Student: This site on a DUF1811 family protein from Virgibacillus is mostly helical, with greasy side chains interspersed among charged ones. How does a nanobody cover the hydrophobic patches without burying charges unpaired?

The target sequence is: MAHPYKRYSIEQLQAEEELLREKLQKAEALGQRNYIAVHRRKIEIVRSYMLDASAFRPGDMRELKEDHEHYFKIDEVSGVVAWGHRIHKGNHETSGEREAVLLDLLGEKSK

The starting nanobody is: QVQLQESGGGLVQAGGSLRLSCAASGSIFDINFMDWDRQAPGKQRELVATIIIFFPAIYADSVKGRFTISRDNAKNTVYLQMNSLKPEDTAVYYCNATGFPDPGGQGDYWGQGTQVTVSS

The predicted pose of the binder on its target:
Amino acid sequence: MAHPYKRYSIEQLQAEEELLREKLQKAEALGQRNYIAVHRRKIEIVRSYMLDASAFRPGDMRELKEDHEHYFKIDEVSGVVAWGHRIHKGNHETSGEREAVLLDLLGEKSK
Amino acid sequence: QVQLQESGGGLVQAGGSLRLSCAASGSIFDINFMDWDRQAPGKQRELVATIIIFFPAIYADSVKGRFTISRDNAKNTVYLQMNSLKPEDTAVYYCNATGFPDPGGQGDYWGQGTQVTVSS
């Protein structure tokens, strides 16, 4: 599947992020909860296209920006997402089903 | 230049169904960020449904379980299947595409809207 952001420069992606942040700011000011969720997700996708996907490797254990109780163990990187499983930090059990996480939502490697 | 064309609106009795289509044409375009919004007279525009790659669709609470957003990437078309329609669903429905076709462009495109009227 072709992703449209692959055809854009960093400058174009930054301009897109700026537009989306203006929309997000307006939605926040008006308390429009569903618009907030949509614009935040779009920003995460745009930012994921700005990242170097090769820095994310199968086998990585990564922090999650929005879940402090789990690591994310990567088993595959595809486009702007990493596929894998959440691993509970306290007991190291795999939590839930295999899922995709946007690269922008991954933090530092745990090791 | 991106152009959005909605279709499928009309008059329907309560309990009925309609399927809206939003076809995108023009220069470079990807439907991964296409939304359906609606606005009734005298009311705020509200998000109805959005389709985002790799993630569950987002729906307004008032339409969950009744409406389904889907896409056909080969046709650059997004659909809104509306079942169990209620008079409260009466509105102009707009298709929105955010973010894509031109370097430095505005990145925010709307169709002209399609009227949905649900009679009791």
């Amino acid at each position: 599947m072709a992703h449209p952001y692959k055809r854009y420069s960093i400058e174009q992606l930054q301009a897109e992020e700026e537009l989306l942040r203006e929309k997000l700011q307006k939605a926040e000011a008006l308390g429009q909860r569903n618009y907030i969720a949509v614009h935040r997700r779009k920003i995460e996708i745009v930012r994921s296209y700005m990242l170097d996907a090769s820095a994310f490797r199968p086998g990585d254990m990564r922090e999650l920006k929005e879940d402090h109780e789990h690591y994310f163990k990567i088993d595959e990187v595809s486009g702007v997402v990493a596929w894998g499983h959440r691993i509970h930090k306290g007991n190291h059990e795999t939590s839930g089903e295999r899922e995709a996480v946007l690269l922008d939502l991954l933090g530092e490697k745990s090791k | 230049q991106v152009q959005l064309q909605e279709s499928g609106g009309g008059l329907v009795q309560a309990g009925g169904s309609l399927r809206l289509s939003c076809a995108a044409s023009g220069s470079i375009f990807d439907i991964n960020f296409m939304d359906w919004d609606r606005q009734a007279p005298g009311k705020q525009r509200e998000l109805v449904a959005t389709i985002i790659i790799f993630f569950p669709a987002i729906y307004a609470d008032s339409v969950k379980g009744r409406f389904t957003i889907s896409r056909d990437n080969a046709k650059n078309t997004v659909y809104l299947q509306m079942n169990s329609l209620k008079p409260e669903d009466t509105a102009v429905y707009y298709c929105n595409a955010t973010g894509f076709p031109d370097p430095g462009g505005q990145g925010d495109y709307w169709g002209q809207g399609t009227q949905v009227t649900v009679s009791s």

Tutor: The structures here are computed, and every outcome is a prediction from a modelled interface rather than a measurement. Numbering runs sequentially along each chain, with no antibody scheme. Initially, binder F33 lies against target K42 and I45, while binder D35 and D108 form salt bridges with target K42 and K23, respectively. Each candidate carries binder substitutions and is compared with the working design, the best so far.

Student: Binder I58 rests on target V38, and G99 grazes target E16. Could I58->T + G99->D cost the binder some grip?

Tutor: Yes, the predicted grip loosens. No reliable binding arrangement emerges. Aspartate may repel target E16, though threonine also offers less hydrophobic surface.

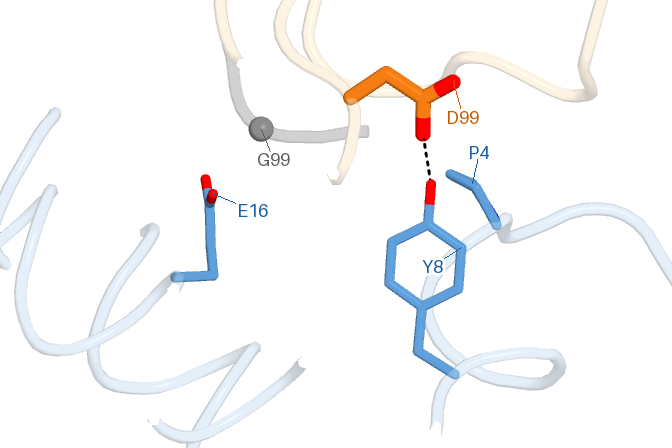
G99->D is shown near target P4, Y8 and E16, with the old side chain gray, the new one orange and target residues blue. In every panel, a dashed line is a polar contact in that particular model; a bond that most other predictions lack is treated as absent in the text.

Student: Binder D35 pairs with target K42, which T98 only brushes. Does D35->N + T98->N improve binding?

Tutor: No, predicted binding stays about the same. The binder shifts and loses that salt bridge, while N98 meets target K42 and CDR2 gains contacts. These may compensate, but the working design stays unchanged.

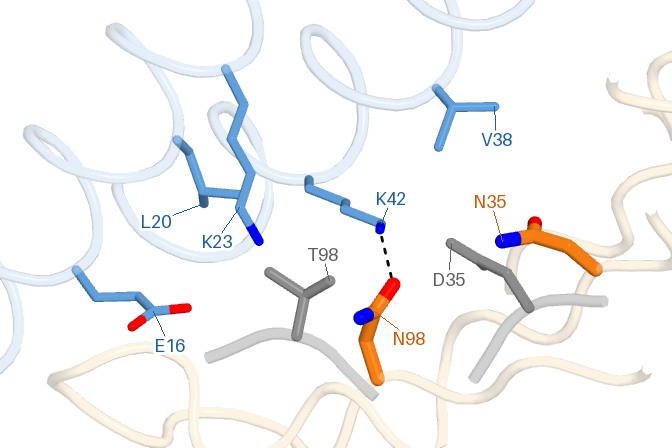
D35->N + T98->N is shown with target E16, K23 and K42.

Student: Binder Q106 skims target L19, and D108 pairs with target K23. Is Q106->W + D108->Y a gain, loss, or wash?

Tutor: A predicted loss, with no dependable placement. Tyrosine cannot replace the negative charge, and two large rings may be hard to accommodate.

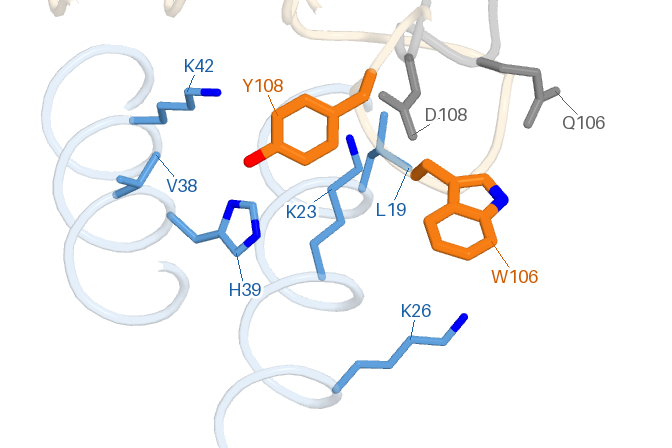
Q106->W + D108->Y is overlaid on the earlier pose near target L19, K23 and K26.

Student: Binder F55 contacts target R41 and L102, while P101 just reaches target Y8. Could F55->V + P101->L weaken the hold?

Tutor: No, the modelled hold stays much as before. V55 only grazes target R41, but L101 and the G99 backbone engage target E16. Gains in CDR3 may offset losses in CDR2. Neither substitution is kept.

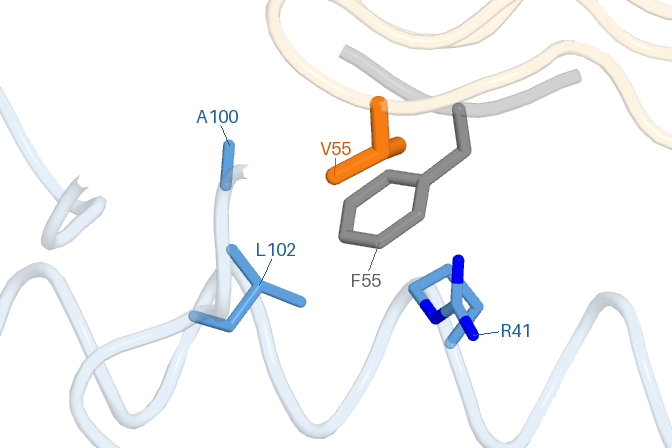
F55->V is shown with target R41, A100 and L102.

Student: Binder F33 covers target K42 and I45, and G99 lies by target E16. Does F33->W + G99->P bind better?

Tutor: No, it is predicted to bind worse, and its placement is uncertain. The larger ring might crowd the site, or proline might distort CDR3.

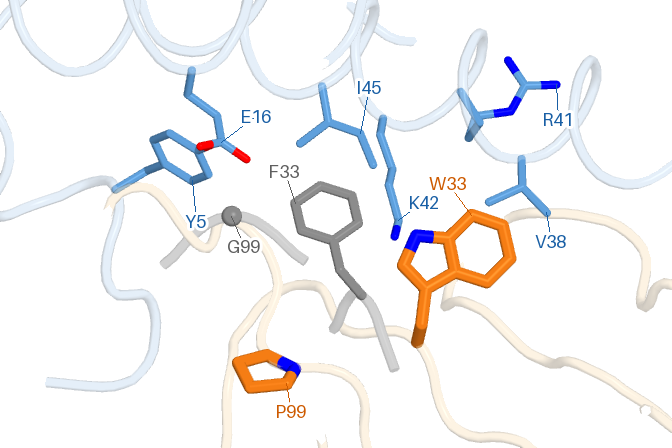
F33->W + G99->P is shown with target E16, K42 and I45.

Student: Binder T50 sits against target V38, and F55 against target R41 and L102. Gain, loss, or wash for T50->I + F55->T?

Tutor: A computed loss, without a settled pose. Losing the ring is tolerated in the valine candidate, so threonine's polarity or the added bulk at 50 may matter more.

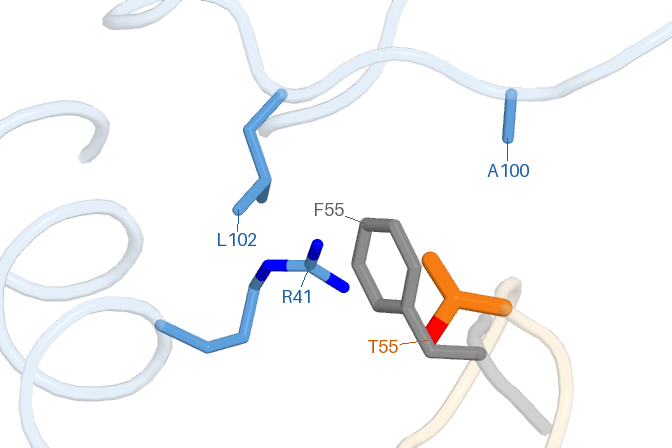
F55->T is shown with target R41, A100 and L102.

Student: Binder D30 touches target P4, and T50 target V38. Could D30->V + T50->I loosen the grip?

Tutor: Yes, the expected grip weakens, and no trustworthy pose results. Both candidates containing T50->I fall behind, hinting that space there is limited, although neither isolates it.

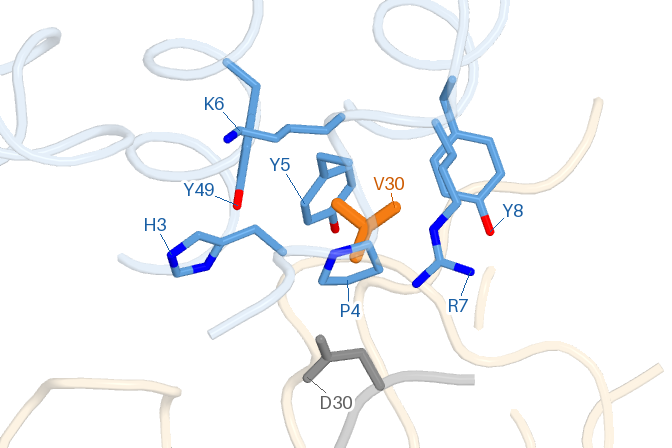
D30->V is overlaid on the earlier pose near target P4, R7 and Y8.

Student: Binder N32 and I53 make glancing contact with target P4 and I45, respectively. Does N32->A + I53->P help binding?

Tutor: Yes, predicted binding goes up, and this becomes the working design. A32 has no persistent contact and P53 still only skims target I45. However, binder F100 gains a backbone hydrogen bond with target Q12, and P101 meets target A15 and E16. The benefit may come indirectly through loop shape.

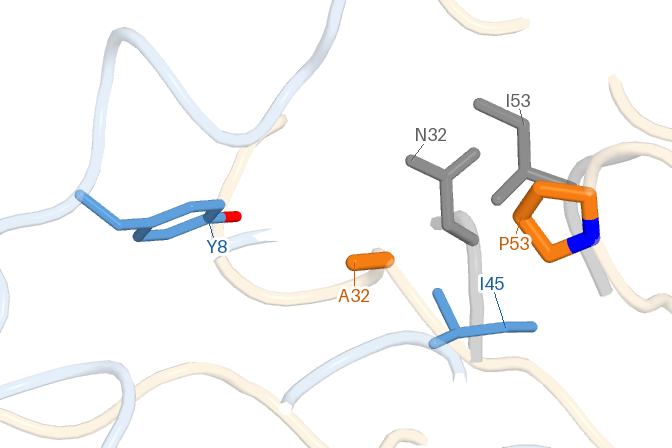
N32->A + I53->P is shown near target Y8 and I45, with the old binder overlaid on the new pose.

Student: Binder F33 now contacts target K42, I45 and V46, and D102 hydrogen-bonds to target Q12. Is F33->W + D102->G a gain, loss, or wash?

Tutor: A predicted loss. W33 retains target K42 and I45, but the binder shifts, and F100 loses target Y8, Q12 and L13. Removing the D102 hydrogen bond may unsettle CDR3, or the bigger ring may displace it.

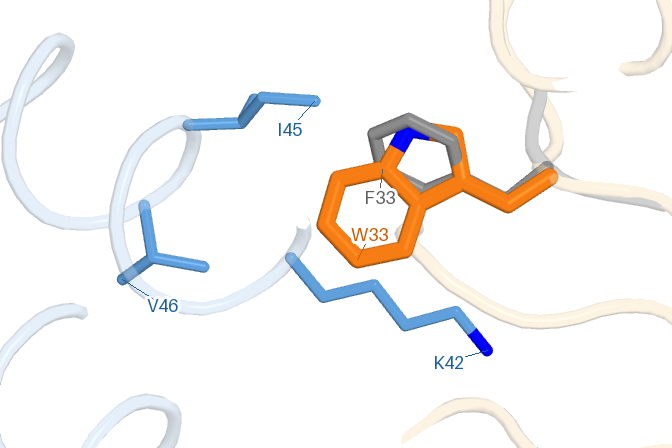
F33->W is shown near target K42, I45 and V46, with the old binder overlaid on the new pose.

Student: Could F33->I alone, at that same patch, cost some grip?

Tutor: Yes, the predicted grip loosens sharply, leaving no convincing pose. Hydrophobicity alone seems insufficient: a branched isoleucine probably cannot match the ring's reach and flat face.

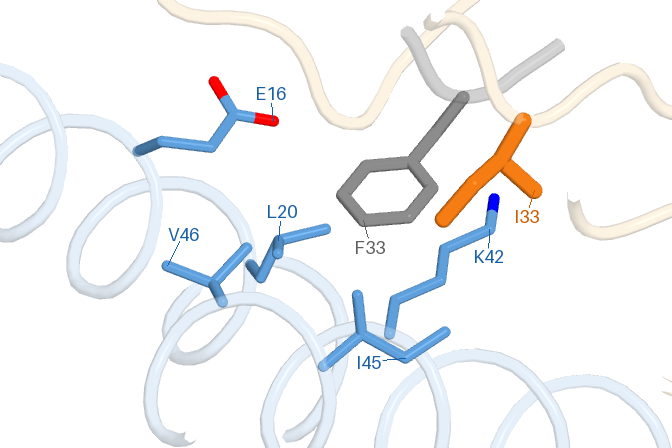
F33->I is shown with target K42, I45 and V46.

Student: Binder F100 contacts target Y8, L13 and E16, and shares target V46 with F33. Does F33->M + F100->L improve binding?

Tutor: No, modelled binding is worse, and the placement is unresolved. Aliphatic chains may fill this surface less well than rings, but the two effects cannot be separated.

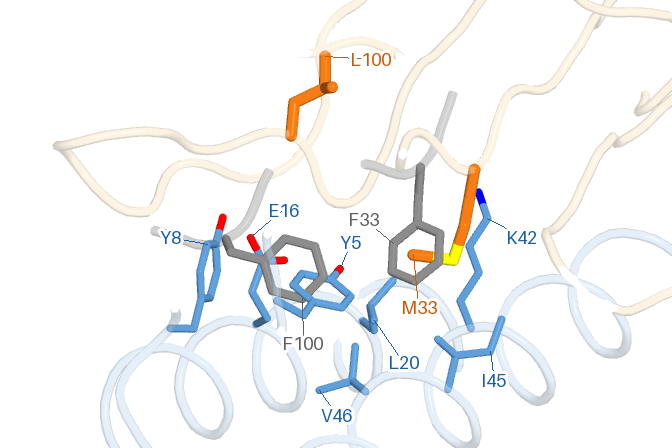
F33->M + F100->L is shown with target Y8, E16, K42 and V46.

Student: Binder G107 brushes target E16 and L19, while D108 touches target L19 and pairs with target K23. Gain, loss, or wash for G107->D + D108->P?

Tutor: A large predicted loss, with no reliable pose. The acid moves away from its lysine partner and possibly toward a glutamate, while proline may strain the loop.

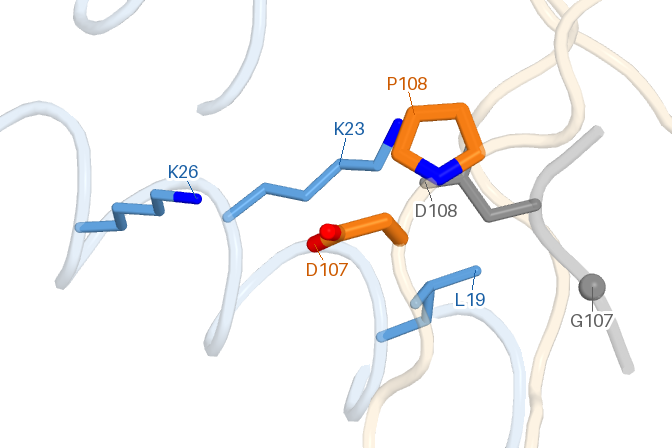
G107->D + D108->P is overlaid on the earlier pose near target L19, K23 and K26.

Student: Binder P103 rests on target E11, and D108 holds target K23. Could P103->N + D108->M weaken the hold?

Tutor: Yes, the computed hold is far weaker, and no clear arrangement emerges. Every candidate replacing D108 fares worse, suggesting that its charge matters, though each carries another substitution.

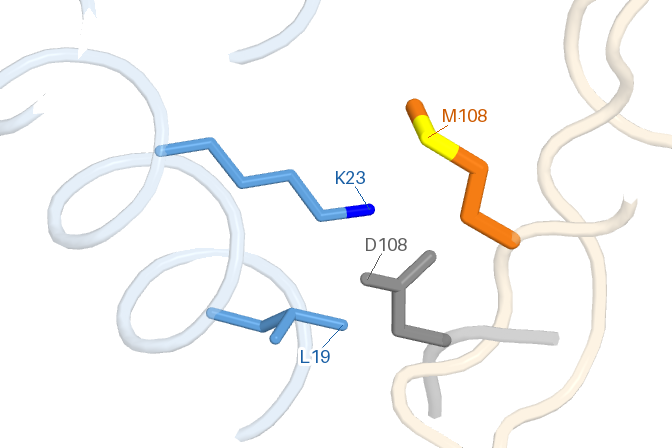
D108->M is shown with target L19 and K23.

Student: Binder F33 spans target K42, I45 and V46, and G99 skims target E16. Does F33->W + G99->Q bind better?

Tutor: No, predicted binding falls. W33 reaches target V38 and R41 in a shifted pose, but Q99 finds no steady partner, and binder D35 loses its salt bridge. Position 99 may need glycine's small size or flexibility.

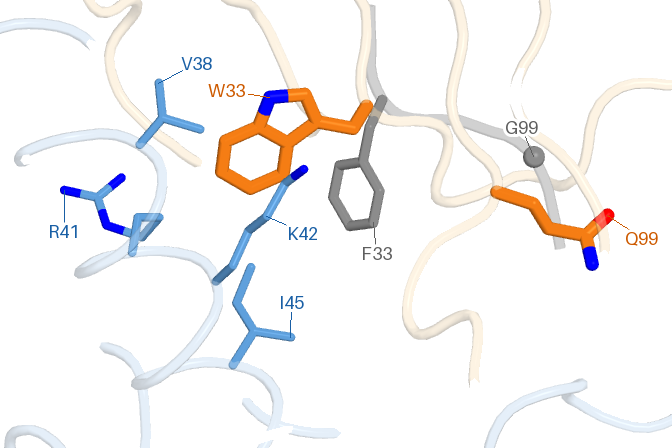
F33->W + G99->Q is shown near target V38, R41, K42 and I45, with the old binder overlaid on the new pose.

Student: Binder I58 leans on target V38. Is I58->N a gain, loss, or wash?

Tutor: A predicted gain, so it joins the working design. N58 keeps target V38 and hydrogen-bonds to target N34, so an amide seems to suit this partly polar spot. Binder A32 and F33 also reach target Y5, although some other contacts disappear.

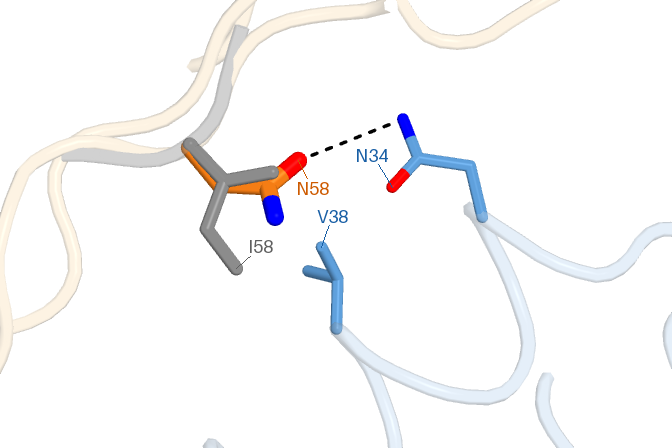
I58->N is shown with target N34 and V38.

Student: Binder D35 pairs with target K42, and N96 scarcely reaches target K23. Could D35->Q + N96->Y cost some grip?

Tutor: Yes, the predicted grip loosens greatly. Neither new residue holds a contact, the pose shifts, and binder D30 loses a salt bridge with target R7. Unlike in the D35->N candidate, nothing appears to compensate at target K42, and tyrosine's bulk may add to the disruption.

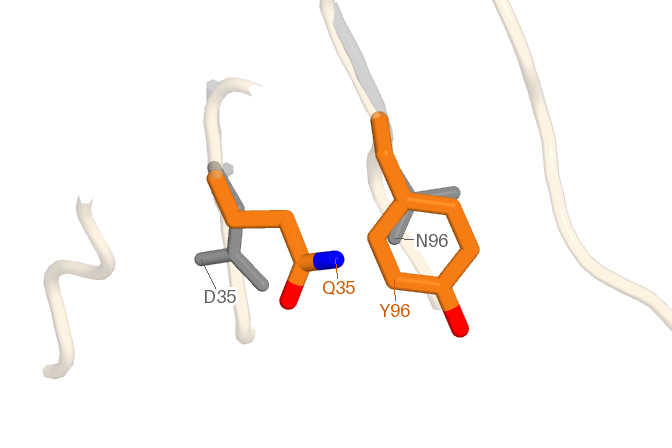
D35->Q + N96->Y is shown with the old binder overlaid on the new pose and no target residue close enough to draw.

Student: Binder F33 now touches target Y5 and K42, and I52 touches target V38 and R41. Does F33->W + I52->F improve binding?

Tutor: Yes, predicted binding rises, and both substitutions are kept. W33 contacts target H3, Y5, K42 and I45 and hydrogen-bonds to that tyrosine, while F52 keeps isoleucine's partners. Tryptophan offers a broader ring and an NH donor. Its earlier setbacks involve different companion substitutions and an earlier working design, so its value probably depends on context.

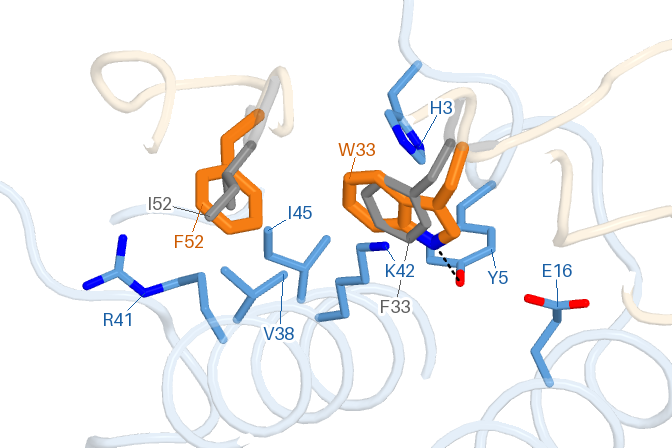
F33->W + I52->F is shown with target H3, Y5, V38, R41, K42 and I45.

Student: Binder F54 lies against target V80 and V81, while P103 now has no lasting contact. Gain, loss, or wash for F54->S + P103->G?

Tutor: A computed gain, giving a new working design. S54 still touches target V81, and G103 has no steady partner. Binder F29 gains target R7 and F100 regains target Y8, while D30 and L47 lose some contacts. The loops may settle better, but the local contacts do not explain the gain.

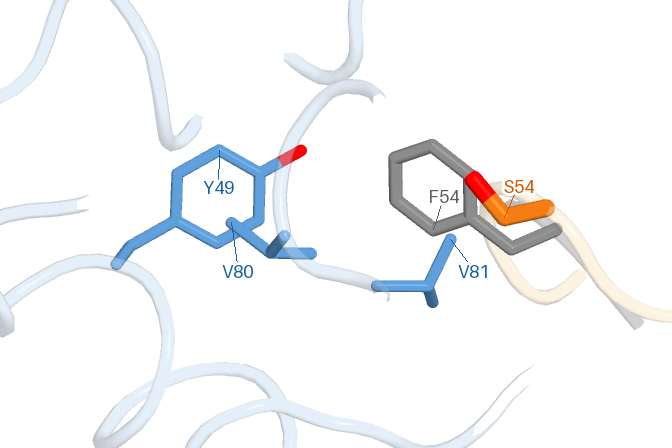
F54->S is shown with target Y49, V80 and V81.

Student: Binder S54 touches target V81, and G99 grazes target Y8 and E16. Could S54->L + G99->Q loosen the grip?

Tutor: Yes, the predicted grip is far weaker. L54 adds target W83 and Q99 only brushes target Y8, while the binder shifts and F29 and D30 lose interactions with target R7. Replacing G99 is again a plausible cause, though leucine may contribute.

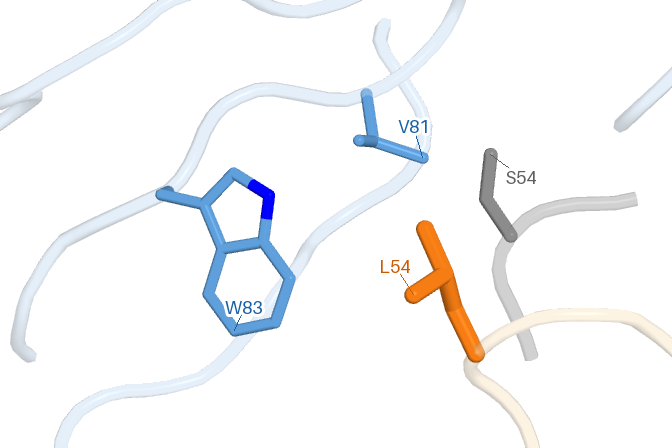
S54->L is shown with target V81 and W83.

Student: Which design comes out best overall?

Tutor: The one carrying N32->A + F33->W + I52->F + I53->P + F54->S + I58->N + P103->G. It is predicted to bind far better than the start, with a confidently modelled interface.

Its sequence is: QVQLQESGGGLVQAGGSLRLSCAASGSIFDIAWMDWDRQAPGKQRELVATIFPSFPANYADSVKGRFTISRDNAKNTVYLQMNSLKPEDTAVYYCNATGFPDGGGQGDYWGQGTQVTVSS

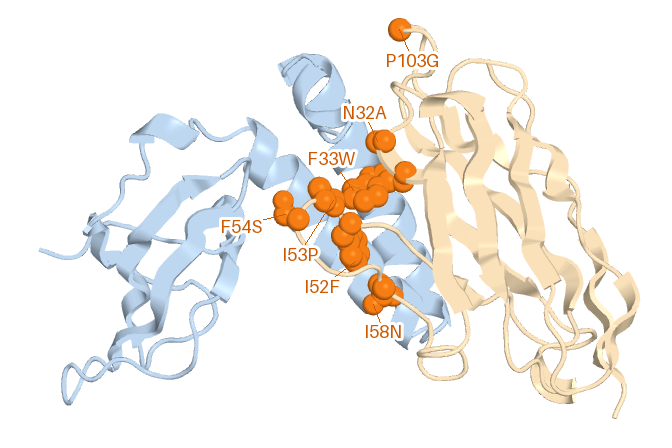
The whole final complex shows the target in pale blue and the binder in pale orange, with side chains that differ from the start as orange spheres.

Student: What does this target want from a binder?

Tutor: The predictions favor an aromatic core supported by acids that meet the target's positive charges. Binder W33 covers target Y5, K42 and I45, F52 covers target V38 and R41, and F100 lies along target Y8 and E16. Binder D30, D35 and D108 pair with target R7, K42 and K23, respectively, while framework D37 and L47 hold target Y35.

Around that core, they favor asparagine at binder position 58 and, as pairs, A32 with P53 and S54 with G103. They disfavor isoleucine at 33. With less certainty, because those substitutions come with others, they also disfavor replacing G99, removing the acid at 108, or putting isoleucine at 50.